The starting design is a 78-residue minibinder that lays two helices against TsaE, a tRNA threonylcarbamoyladenosine biosynthesis protein from a Flavobacteriaceae bacterium. All the structures here are predicted, and every verdict on binding is computed from them rather than measured.

Target sequence: MKSTLILTKEYSLEEIEDLCSLLLPLLLGKKVLFYAPMGAGKTTLIKQLLRNLNIDGNVQSPTFSILNEYYSNEIQDFIYHFDLYRIEKEEELTQIGFEDYLDGNRTVLIEWADRLEVFKPHDALCVEIEINGLNSRVLRLMKLN

Starting design: PPPLNKYGLTEEEWEAKQARLAQAFFENAVAIIEKEIPKSEFKKFYAILADTLMLGVDGKMTFEEAFAEFLKRVEEAR

The binder's first helix runs along the target's N-terminal strand. Its E11 pairs with target K2, A19 and A22 rest on target L5 and I6, and Q23 hydrogen bonds to the backbone of target T8. Further along, F26 lies against target L7, K9 and L22, with V30 also touching L22.

The second helix covers the neighbouring target helix, with Y46 on target S21 and L22, and A50 on target P25 and L26. Binder M54 spans target I6 and L26, and V57 also meets I6. Salt bridges join binder K43 to target E74 and binder D58 to target K143. This design is the initial parent sequence, and a mutant replaces the parent only if it is predicted to bind better.

Changing A to Y at position 50 of the binder sinks the predicted affinity far below that of the parent sequence. The alanine's methyl group sits directly against target P25 and L26, and with tyrosine there the binder can no longer be placed reliably. The likely reason is that the helices approach too closely to admit a phenol ring.

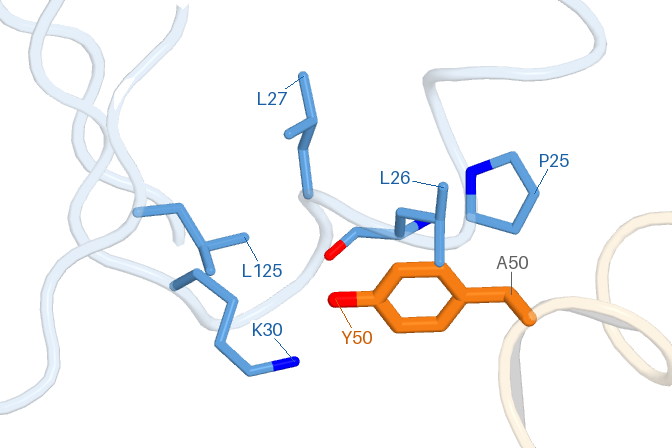
A to Y at position 50, laid onto the parent's pose near target P25, L26, L27, K30 and L125, with the old side chain gray, the new one orange and target residues blue. Throughout, dashed lines are the polar contacts of just the one model drawn; the text follows the consensus of the predictions, so the two can differ.

The mutant with D to S at position 51 is also predicted to be a far worse binder. D51, on the second helix, has no steady contact with the target, yet the serine version yields no trustworthy docking. The contacts do not explain this, although serine's modest helix propensity or the lost charge might matter.

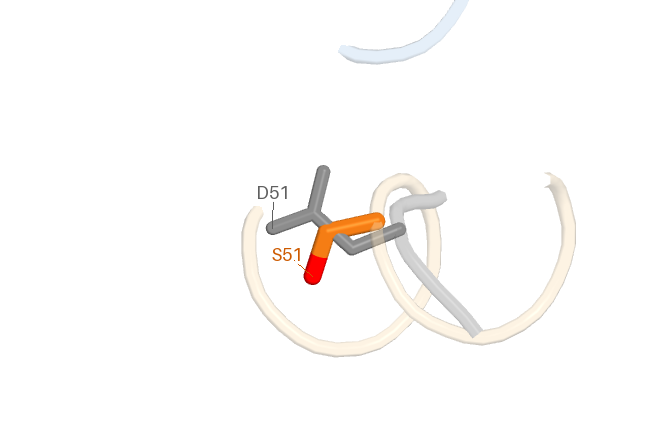
D to S at position 51, with no target residue near enough to draw.

With A to P at position 22, modelled binding stays about level. Proline rests on target I6 just as alanine does, and binder Q23 gains a backbone-to-backbone hydrogen bond with I6. Meanwhile the binder loses E11's salt bridge to target K2, A19's contact with L5 and F26's contact with K9. Proline often bends a helix, so the first helix may be reseating itself, with gains and losses roughly cancelling. The parent keeps its alanine.

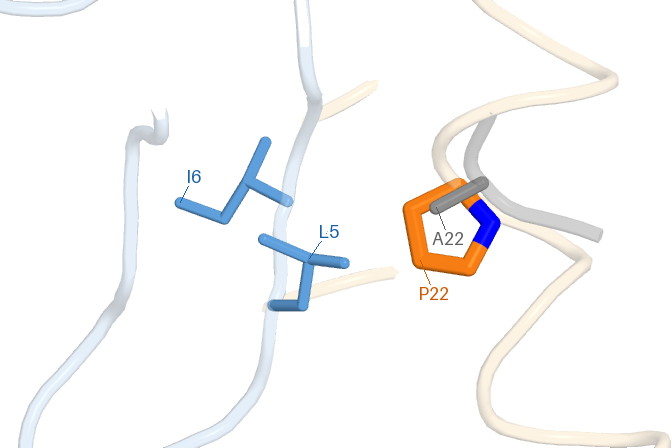
A to P at position 22, beside target L5 and I6.

Set against the parent sequence, M to I at position 54 comes out far behind in predicted affinity. Methionine reaches both target I6 and L26, whereas the isoleucine mutant settles into no dependable pose. Both side chains are hydrophobic, so shape is the probable issue: isoleucine is shorter and branches at the beta carbon, putting its bulk near the binder's own backbone.

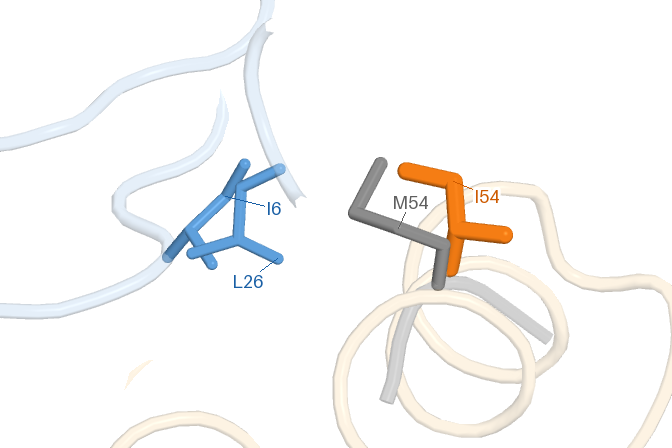
M to I at position 54, with target I6 and L26.

Mutating Q to E at position 23 probably drops affinity far below the parent's. Glutamine hydrogen bonds to the backbone of target T8, and with glutamate the prediction cannot position the binder with any confidence. The two residues are nearly the same shape, but glutamate has no side-chain hydrogen to donate and brings a negative charge. The exposed edge of the strand seems to prefer a neutral amide.

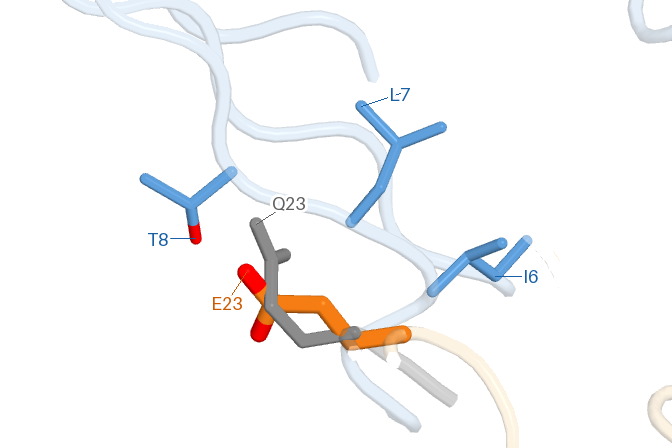
Q to E at position 23, alongside target I6, L7 and T8.

F to W at position 26 makes a worse binder than the parent sequence in the model. Tryptophan touches the same target residues as phenylalanine, namely L7, K9 and L22, so the contacts alone do not account for the decline. Perhaps the larger indole fits less comfortably between the target's strand and helix.

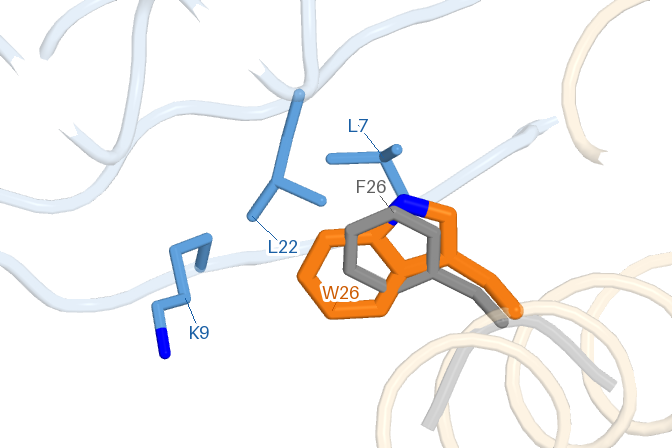
F to W at position 26, among target L7, K9 and L22.

With Y to V at position 46, predicted binding falls steeply. Tyrosine lies across target S21 and L22. Valine keeps L22 and picks up P25 but lets go of S21, and on the other helix binder F26 loses target K9. A small branched side chain presumably cannot replace the broad face of the ring, and the loss at F26 suggests that the disturbance spreads.

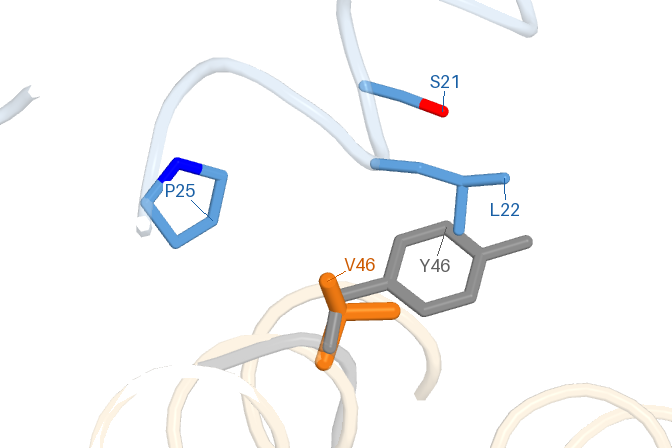
Y to V at position 46, against target S21, L22 and P25.

The computed affinity of the mutant with N to Q at position 28 comes out ahead of the parent's. Neither residue makes a steady contact with the target, so the interface offers no explanation. Glutamine is more at home in a helix than asparagine and may steady the first helix. This mutant becomes the parent sequence.

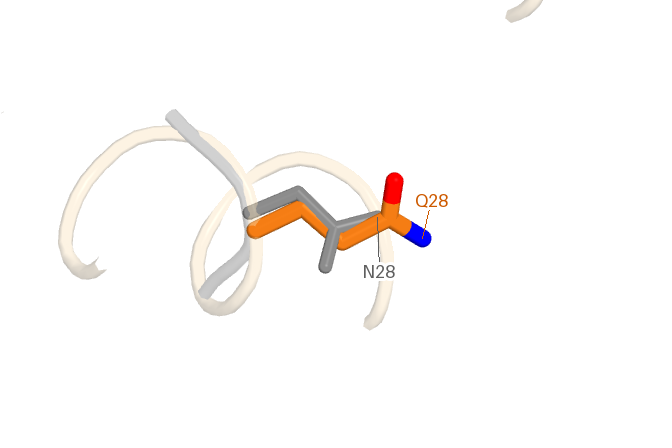
N to Q at position 28, with no target residue within drawing range.

On that background, L to A at position 21 probably lifts affinity above the parent's again. This too is a first-helix position that stays clear of the target before and after the mutation. Alanine suits a helix well and sheds some hydrophobic bulk, but any benefit through the binder's own fold is conjecture. The new parent sequence carries both A21 and Q28.

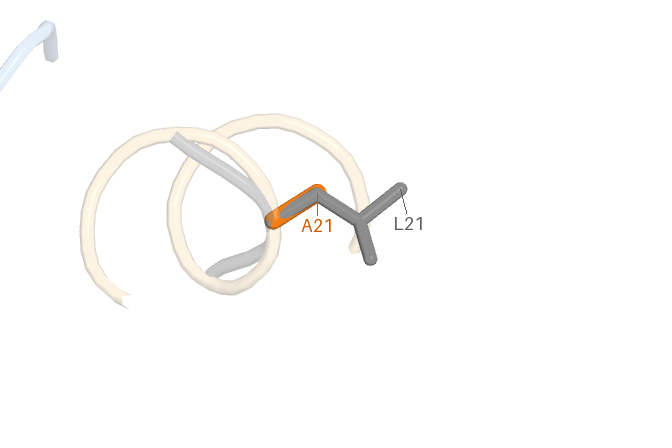
L to A at position 21, with no target residue close enough to show.

The mutant with M to W at position 54 is predicted to be a better binder than its parent. Tryptophan keeps methionine's contacts with target I6 and L26, extends to K30 and L125, and hydrogen bonds to the backbone of L26. Elsewhere, binder E15 gains a salt bridge with target K2, while binder L53 loses a contact with I6.

Taken with the isoleucine result, this suggests that the site rewards reach. The indole offers a wide hydrophobic surface well away from the binder's backbone, along with an NH that can donate to a carbonyl. W54 joins A21 and Q28 in the parent sequence.

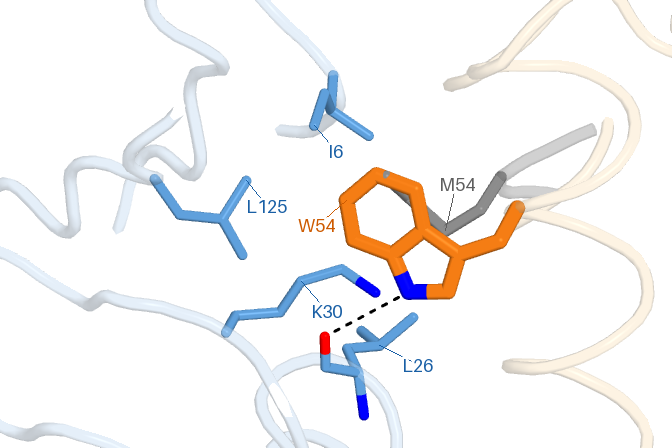
M to W at position 54, surrounded by target I6, L26, K30 and L125.

With F to L at position 26, modelled binding falls a long way. The leucine retains target L7 and touches I6, but it gives up K9 and L22. Binder Q23 loses its hold on target T8, hydrogen bond included, and the E15 salt bridge to K2 goes too, while binder V57 gains a contact with target K143. Since tryptophan also fares worse here, a phenyl ring appears to be the best size of those tried for linking the target's strand to its helix.

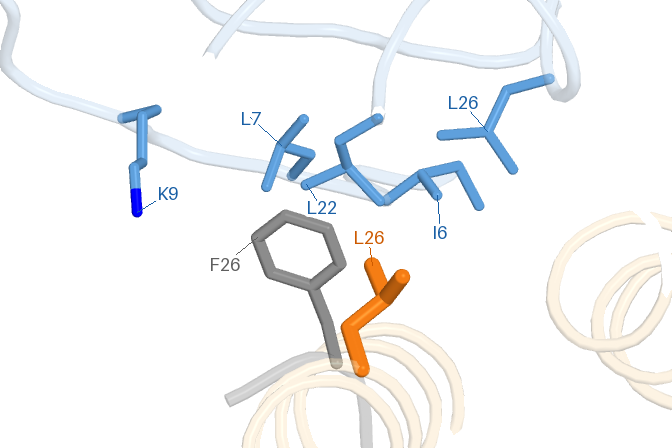
F to L at position 26, with target I6, L7, K9, L22 and L26.

Against the parent sequence, A to V at position 50 comes out far behind in expected affinity. Valine still meets target P25 and L26, but its surroundings rearrange. Binder A22, F26 and Y46 gain contacts with target I6, L26 and P25, respectively. However, Y46 leaves target S21, Q23 no longer nestles against T8, and W54 loses its hydrogen bond to the L26 backbone. As with tyrosine, the added bulk seems to upset the close fit of the helices, and the new contacts do not make up for it.

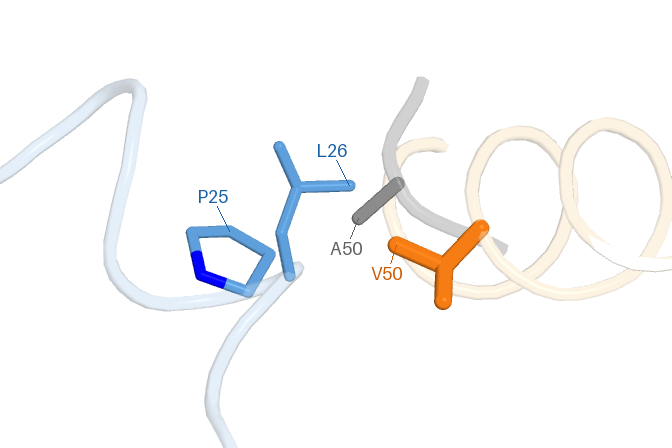
A to V at position 50, facing target P25 and L26.

A to Y at position 47 probably leaves affinity level with the parent's. Alanine only grazes target P25, whereas tyrosine lies against P25 and L28 and hydrogen bonds to target E74. There is apparently room for a ring here, one helical turn from position 50, but the extra contacts bring no clear gain, perhaps because they lie at the rim of the interface. The parent keeps A47.

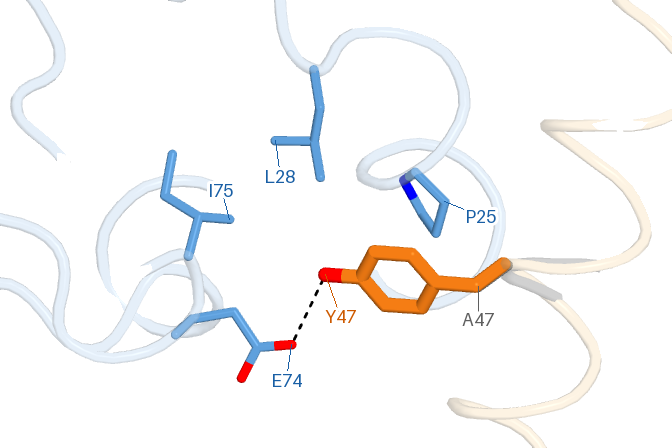
A to Y at position 47, near target P25, L28, E74 and I75.

The mutant with K to N at position 39 is predicted to be about as good a binder as the parent sequence. Lysine, on the second helix, forms a salt bridge with target D18, and the shorter, neutral asparagine makes no lasting contact. Ion pairs exposed to water often contribute little, which may be the case here. K39 is retained.

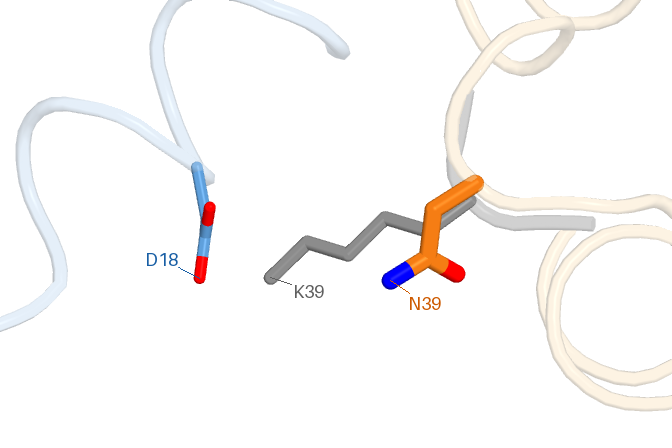
K to N at position 39, opposite target D18.

With A to I at position 19, computed binding stays level. Both side chains rest on target L5, and isoleucine finds no additional partner. This part of the first helix seems open enough to accept more hydrophobic bulk without profiting from it, and the parent is unchanged.

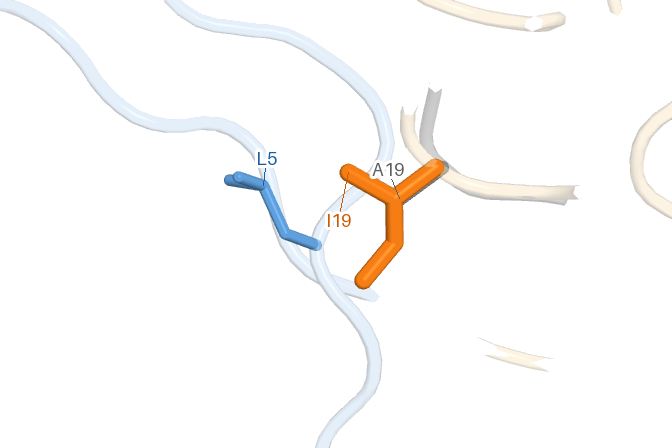
A to I at position 19, next to target L5.

The predicted affinity for E to R at position 11 comes out about even with the parent's. Glutamate's salt bridge to target K2 gives way to an arginine that lies against the lysine, bringing like charges close together. That even a charge reversal is tolerated suggests this pairing near the target's N terminus bears little load. E11 stays.

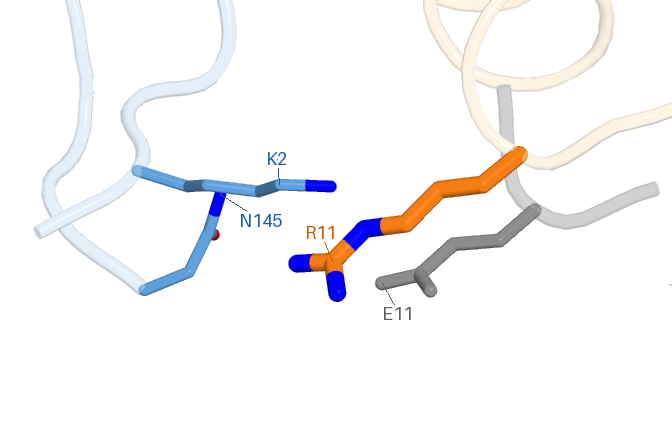
E to R at position 11, with target K2 and N145.

Changing Q to H at position 23 probably takes affinity below that of the parent sequence. In the parent, glutamine lies against target L7 and T8 and hydrogen bonds to the T8 backbone. Histidine keeps L7 but loses T8, and its main chain bonds to that of target I6 instead. Binder A22 gains a contact with I6, while W54 loses its own and E15 parts from target K2. Together with the glutamate result, this points to glutamine's flexible, neutral amide as the better match for the strand edge.

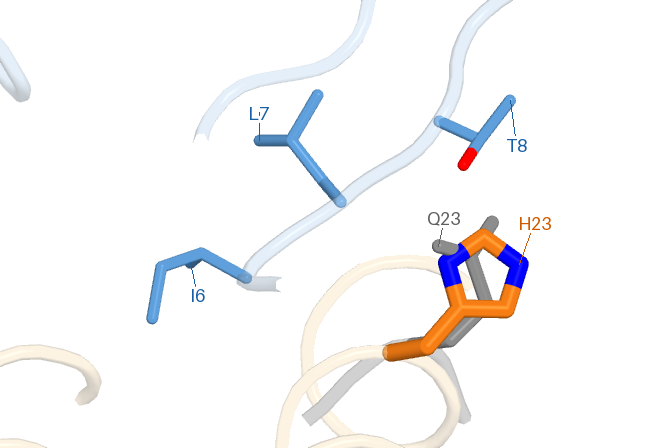
Q to H at position 23, along target I6, L7 and T8.

The best design overall therefore carries L to A at position 21, N to Q at position 28 and M to W at position 54. It is predicted to bind far better than the starting design, and its interface is modelled with confidence.

Final design: PPPLNKYGLTEEEWEAKQARAAQAFFEQAVAIIEKEIPKSEFKKFYAILADTLWLGVDGKMTFEEAFAEFLKRVEEAR

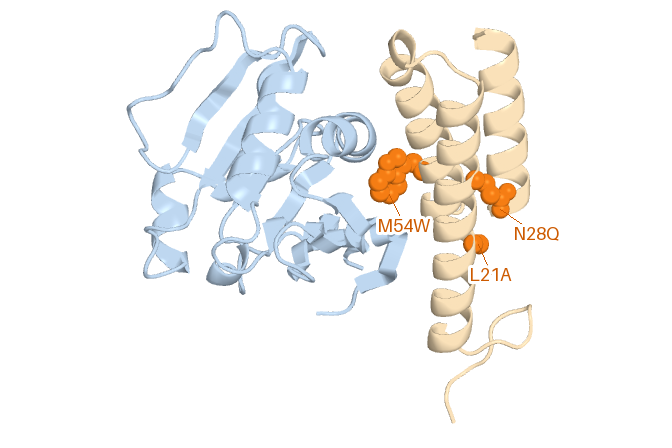
The whole final complex, with the target pale blue, the binder pale orange and the side chains that differ from the start as orange spheres.

For this target, the predictions favor a binder that closely covers the largely hydrophobic surface formed by target I6, L7, L22, P25 and L26. On the first helix, they favor phenylalanine at 26 to join strand and helix, and glutamine at 23 to bond with the target's T8 backbone. On the second, they favor a broad ring such as tyrosine at 46, a small alanine at 50, and tryptophan at 54 reaching toward target K30 and L125.

They argue against extra bulk at 50, short beta-branched residues at 46 or 54, leucine or tryptophan at 26, and glutamate or histidine at 23. The salt bridges from binder positions 11 and 39 look dispensable individually, and larger side chains at 19 or 47 add no clear benefit. Positions that make no steady contact still deserve care, since the predictions favor alanine at 21, glutamine at 28, and aspartate over serine at 51.